Student: The target is a bifunctional 4-hydroxy-2-oxoglutarate aldolase/2-dehydro-3-deoxy-phosphogluconate aldolase from Flavobacteriales: MSRKLIKHSIKKNVLLIPGCFTPSDVNLAFQSGLNLVKIFPADALGKNYIKSIQPVFPGMDFMPTGGVNADVEDINEWFKGGAIAVGLGSSLVKSGITEKELTEKVENLLQQLNQN

The starting design is a 74-residue minibinder: MYVILGFTKRGKPRVELVHDPDEGYVVNVYDEDGNLLEVFYADTLKEAVRVYMRKLKEYDIDPSDVEFIIVKED

Co-folded model of the target and the binder:
Amino acid sequence: MSRKLIKHSIKKNVLLIPGCFTPSDVNLAFQSGLNLVKIFPADALGKNYIKSIQPVFPGMDFMPTGGVNADVEDINEWFKGGAIAVGLGSSLVKSGITEKELTEKVENLLQQLNQN
Amino acid sequence: MYVILGFTKRGKPRVELVHDPDEGYVVNVYDEDGNLLEVFYADTLKEAVRVYMRKLKEYDIDPSDVEFIIVKED
């Protein structure tokens, strides 16, 4: 799936992307014709999970979510591991965050990602 | 190169912050049926985040229900 098409799928259907933990979970999505799944919780599964499972499900793309740190090193390790996207929750947006804090975190992250 | 999408994980309505290199910053509000209720365009991330946070407050959405997605573009 092209990156442009993946972006449109995420924008349109983000709440419909199934969360998967086991190969059986991924297989259900695969047999249903889906081309993108979340893996959750990603930190428990580890950065080698996608490379290990992807050959079993040709054409499936993976988005780790749950425990992905909002820092360039961690995010890039997931991308090196085969992810086409990452989901950031409490590591980026925590209860009590201000507009200024969120803006600064996202700007810094984008700047660092664009430098690599 | 990288796109950040801000979403709520559950609840209604749904509030999104989208950054697209081609389209800029957009904040969208959808009702529980998925109909687009509001659209806000912003020239900067700062303004987009301001609108986004105001909409989260307006709809009593906890920031802990938010998920940002970064997509690797080539």

How does it sit on the target?

Tutor: The structures and binding effects we discuss are all computed, not measured. The binder's fifth strand pairs with the target's backbone, F68 with target L88, I70 with target V86 and K72 with target I84. Its helix lies against target residues E99 to E107, while its first two strands meet target K7, K11 and V14. I will mark target residues as such; all others are the binder's.

Student: What happens in the first trial, with I70E and E73Y?

Tutor: Predicted binding is much weaker, so the starting design stays. In the fifth strand, I70 lies against target L88, L109 and L113, and E73 forms a salt bridge with target K7. The mutant cannot be placed reliably, so its contacts are unknown. Putting a charge among leucines is a plausible cause, though E73Y may contribute.

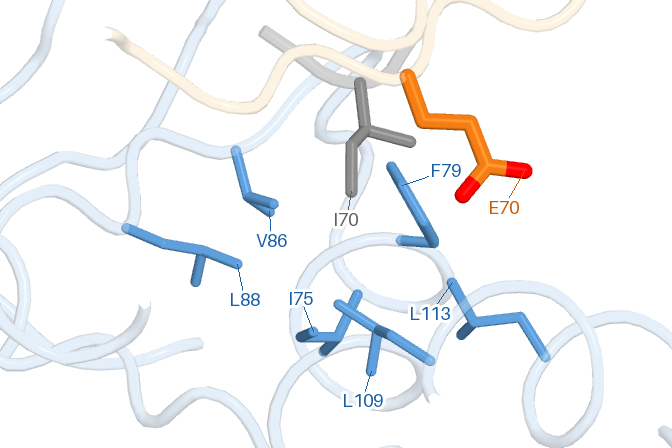
I70E is shown near target L88, L109 and L113, with the old side chain gray, the new one orange and target residues blue. Here and below, any dashes link polar atoms that lie close in one sampled model; only those that persist from model to model count as bonds in the text.

Student: And V49I with K72P?

Tutor: This is a better predicted binder, and both mutations carry forward. Helix residue 49 keeps target L102 and exchanges target E99 for T103 and V106, suggesting that the larger side chain fits this surface better. Proline at 72 gives up target F79 and the backbone hydrogen bond to target I84, touching target R3 instead. Neither mutation can take sole credit.

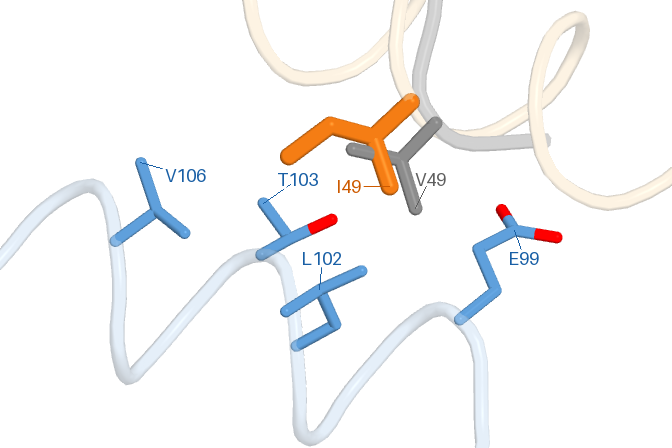
V49I is shown with target E99, L102, T103 and V106.

Student: What about I49R and S64R?

Tutor: They give a much poorer predicted binder than the best design so far. R49 keeps target V106 but loses target L102 and T103, and neighboring helix contacts disappear too. In the loop, R64 newly reaches target S95. A long, charged side chain probably suits the largely nonpolar patch around position 49 badly.

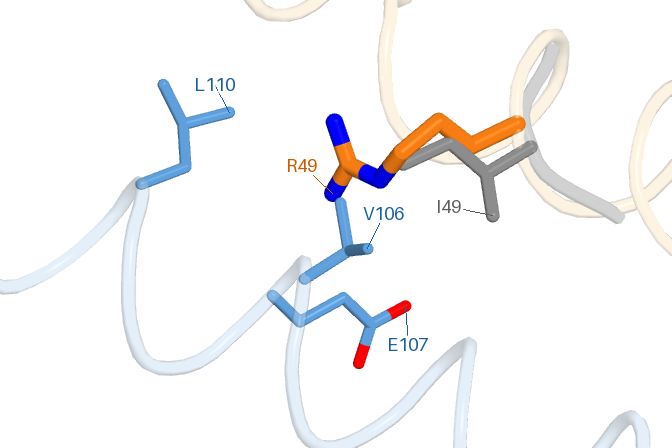
I49R is shown near target V106, E107 and L110, with the old binder laid onto the new pose.

Student: How do I49Q and I70M fare?

Tutor: Predicted binding is again much weaker, and both are discarded. Like arginine, glutamine at 49 holds only target V106. M70 retains the backbone bond but trades target F79 and L88 for I75 and L109. Both sites may prefer a compact, branched hydrophobe, though their effects are not separated.

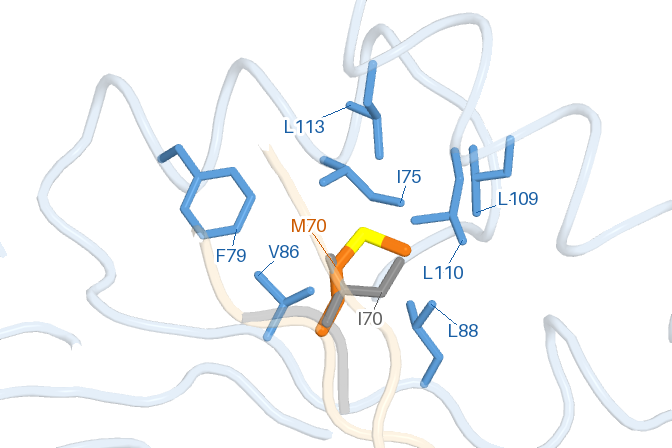
I70M is shown among target I75, F79, L88, L109 and L113.

Student: What comes of V18D with L45E?

Tutor: Predicted binding is stronger, making this the best design so far. In the second strand, residue 18 switches from resting against target K11 to a salt bridge with target K7, and E16 pairs with target K11. Acidic side chains plausibly suit these lysines. On the helix, residue 45 moves from target V106 and E107 to L110, which could be a help or a cost.

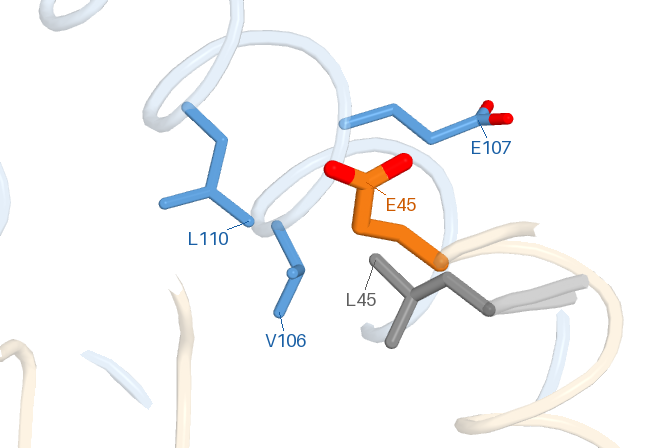
L45E is shown with target V106, E107 and L110.

Student: And F68I with E73Q?

Tutor: That is a poorer predicted binder, so it is dropped. I68 keeps the strand pairing and target L92 but no longer reaches target V93. Q73 loses the salt bridge to target K7 and only grazes target R3. The smaller hydrophobe, the missing charge or both could be responsible.

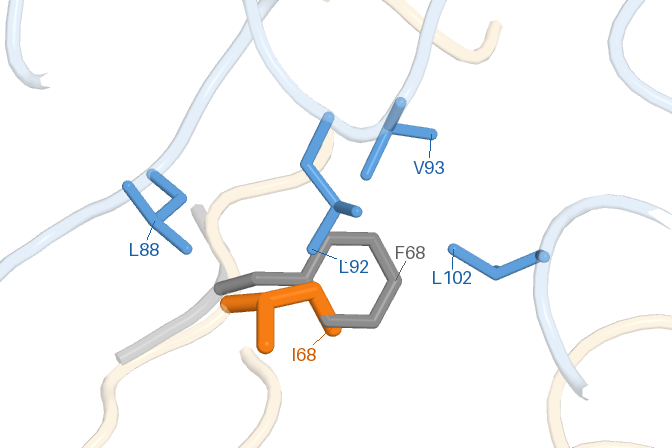
F68I is shown with target L88, L92, V93 and L102.

Student: What do D20Y and K46R do?

Tutor: Predicted binding is about the same, and neither is kept. Position 20 only skims the target with either side chain. On the helix, arginine meets target T103 and E107 just as lysine does, preserving both charge and contacts.

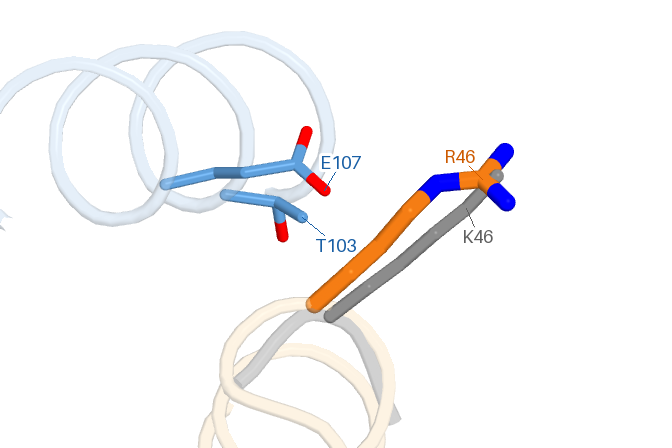
K46R is shown beside target T103 and E107.

Student: How about R14H and R50K?

Tutor: There is little change in predicted binding, so the best design so far stands. H14 loses the second strand's contact with target L15, apparently at little cost. K50, still long and positive, lies against target E99 as arginine does.

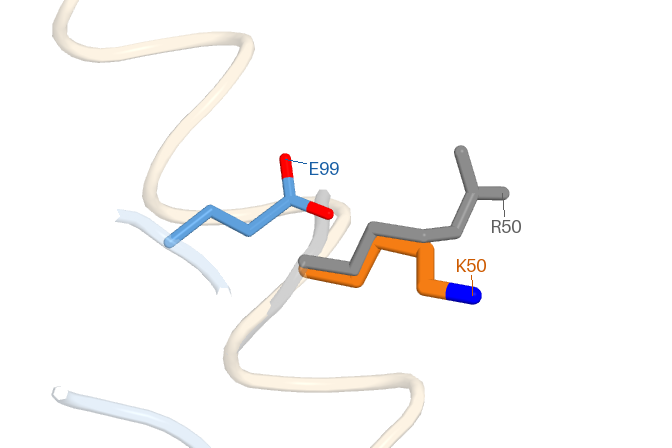
R50K is shown beside target E99.

Student: What if K46R comes with E16A?

Tutor: The result is a comparable predicted binder and is not adopted. R46 now forms a salt bridge with target E107, but A16 loses the one to target K11, and D18 loses its own to target K7. These changes may offset each other, or each may matter little.

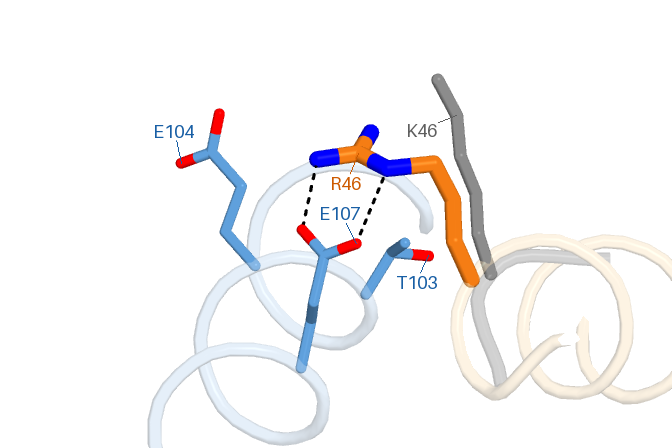
K46R is shown with target T103, E104 and E107.

Student: What is the outcome for L5G and R50A?

Tutor: Predicted binding is much weaker, and the pair is rejected. The direct contacts explain little: L5 only brushes target K7, and A50 still touches target E99. However, M1 displaces Y2 from target F79, L113 and N114. Glycine may loosen the first strand, although an effect of shortening residue 50 cannot be excluded.

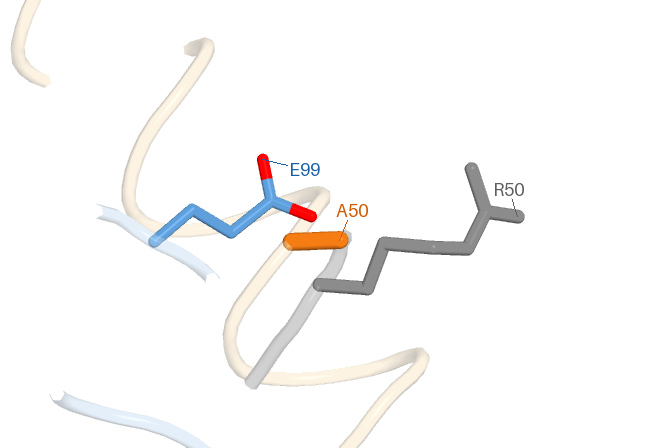
R50A is shown next to target E99.

Student: And the trial with E45L and F68W?

Tutor: It yields a better predicted binder, now the best design so far. W68 keeps the backbone bond and target L92 and V93, while its larger ring also reaches target L102. The restored L45 returns from target L110 to V106 and E107, and the loop gains target K94 and S95. Fuller hydrophobic packing at either mutated site could explain the gain.

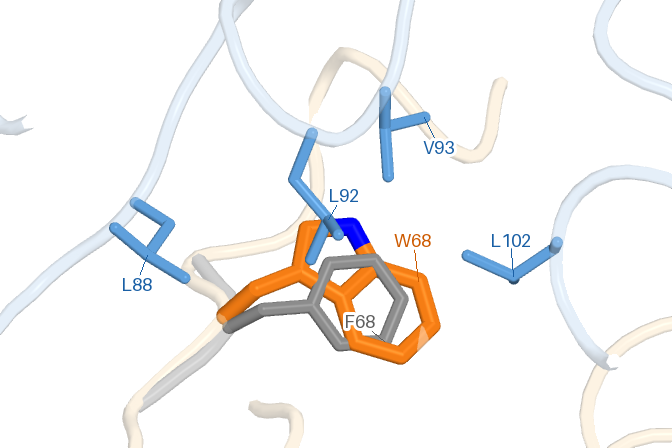
F68W is shown among target L88, L92, V93 and L102.

Student: Where do V3K and D18P lead?

Tutor: To weaker predicted binding, so neither stays. Residue 3 hardly meets target L110 in either form. P18 loses the salt bridge to target K7, and neighboring H19 loses its backbone hydrogen bond to that lysine. Proline may distort the second strand, beyond simply removing a charge.

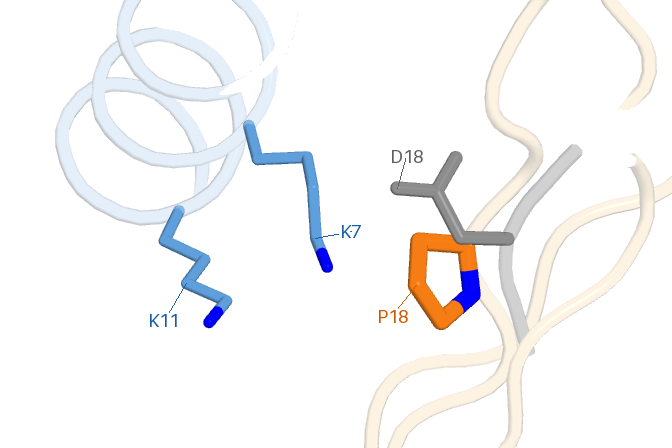
D18P is shown with target K7 and K11.

Student: What about Y2R with S64G?

Tutor: This is a poorer predicted binder and is set aside. R2 still meets target F79 and L113, but without an aromatic ring to lay against them. G64 lets go of target K94 and S95 and scarcely reaches target V93. Less suitable packing or a floppier loop could account for it.

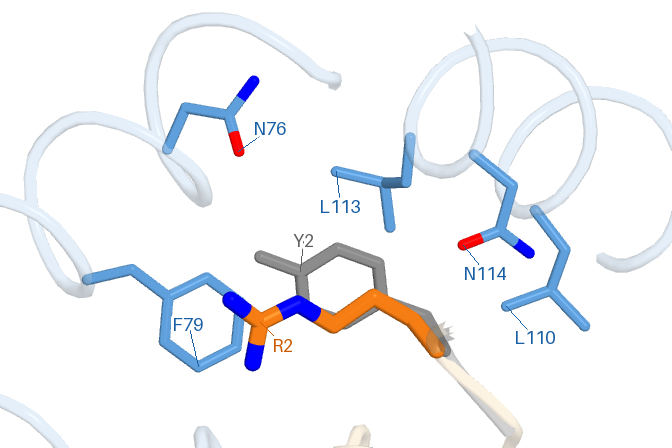
Y2R is shown near target F79, L113 and N114.

Student: How do R14E and R54M compare?

Tutor: Predicted binding is essentially unchanged, and they are not carried forward. Residue 14 swaps contact with target L15 for a salt bridge to target K11, while helix residue 54 loses its bridge to target E99. One ion pair may be compensating for the other.

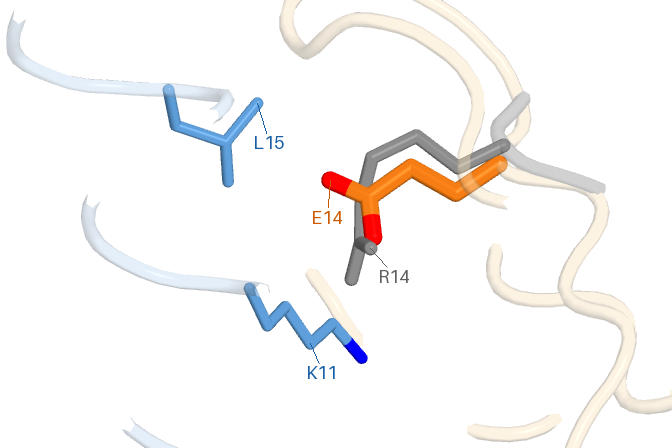
R14E is shown with target K11 and L15.

Student: And Y2F with P72D?

Tutor: They make a similar predicted binder, so nothing is replaced. F2 preserves tyrosine's contacts with target F79, L113 and N114, suggesting that the hydroxyl is dispensable. Where proline rests on target F79, D72 only grazes target F79 and I84.

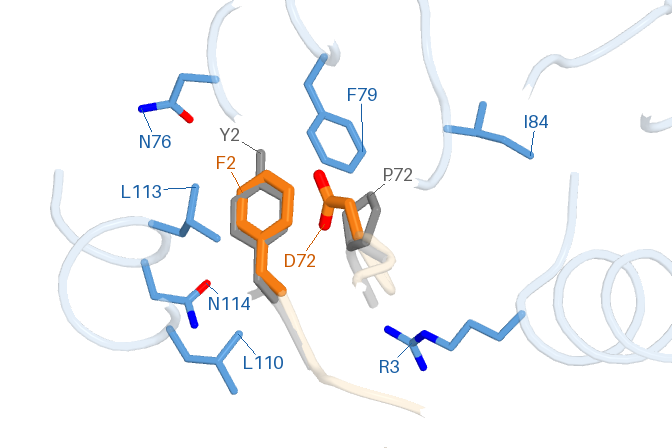
Y2F and P72D are shown with target R3, F79, I84, L113 and N114.

Student: What happens with R50H and M53R?

Tutor: Predicted binding is weaker, and both are dropped. These helix residues keep their packing partners and even add hydrogen bonds, H50 to target E99 and R53 to the backbone of target I97. Yet R54 loses its salt bridge to target E99, and other contacts slip. New hydrogen bonds may not repay the cost of placing a charge beside target L102.

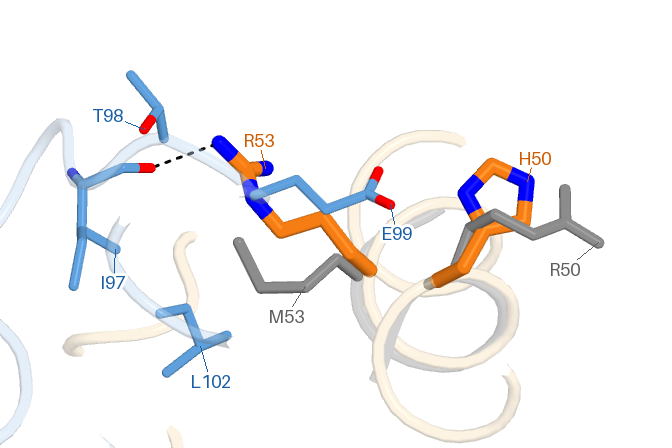
M53R and R50H are shown with target I97, E99 and L102.

Student: What do I69V and D74N change?

Tutor: Predicted binding stays about level, and the best design so far remains. The smaller V69 still reaches target I10 and M63 from the fifth strand, and terminal residue 74 has only a glancing contact with target R3 either way.

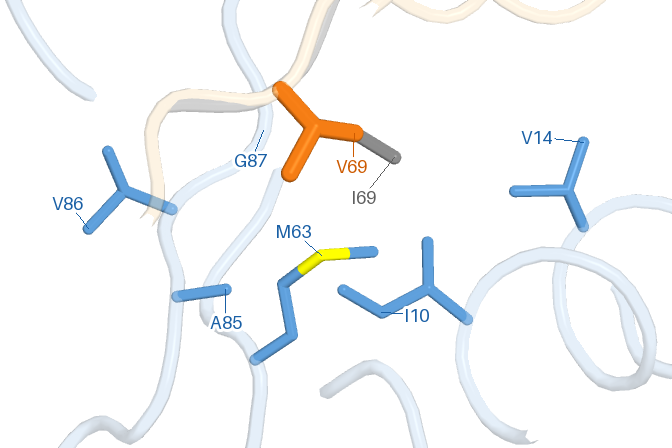
I69V is shown near target I10, V14 and M63.

Student: And D18N with P72G?

Tutor: This is a roughly equal predicted binder and is not kept. N18 replaces the salt bridge to target K7 with a hydrogen bond to the backbone of target K11, so a charge there seems optional. G72 leaves target F79, which I70 picks up.

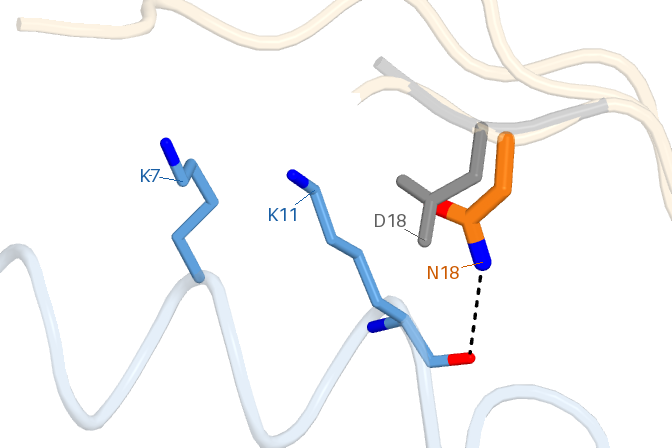
D18N is shown beside target K7 and K11.

Student: Which design is best overall?

Tutor: The one from the E45L and F68W trial, a much better predicted binder than the start, with a confidently modelled interface. It carries V18D, V49I, F68W and K72P, with position 45 back to leucine: MYVILGFTKRGKPRVELDHDPDEGYVVNVYDEDGNLLEVFYADTLKEAIRVYMRKLKEYDIDPSDVEWIIVPED

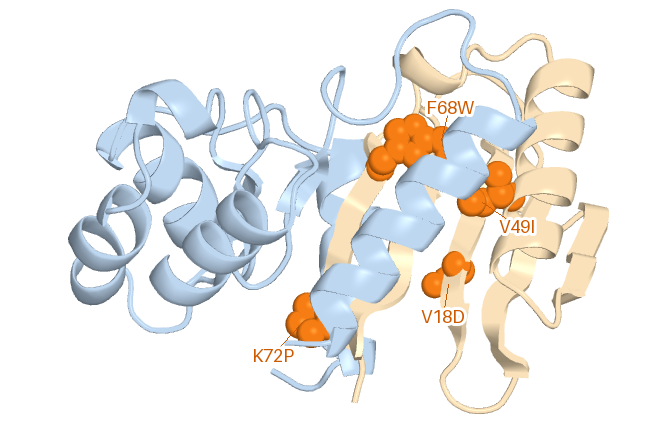
The final complex is shown with the target pale blue, the binder pale orange and side chains that differ from the start as orange spheres.

Student: So what does this target want from a binder?

Tutor: The predictions favor a strand that pairs with the backbone of target V86 and L88 and carries hydrophobic side chains: a large aromatic at 68 reaching target L92, V93 and L102, isoleucine or valine at 69, and isoleucine at 70 among the target's leucines. On the helix, they favor isoleucine at 49 and methionine at 53 against target L102, with arginine or lysine at 50 beside target E99. Around that core, they favor an aromatic at 2 against target F79 and L113, and aspartate or asparagine at 18 near target K7 and K11. Positions 14, 16, 20, 72 and 74 appear tolerant.

Because the mutations come in pairs, these preferences are inferences. With that caution, the predictions argue against glycine at 5 or 64, proline at 18, a smaller side chain at 68, arginine at 2 or 53, and especially charged or polar side chains at 49 and a charge at 70.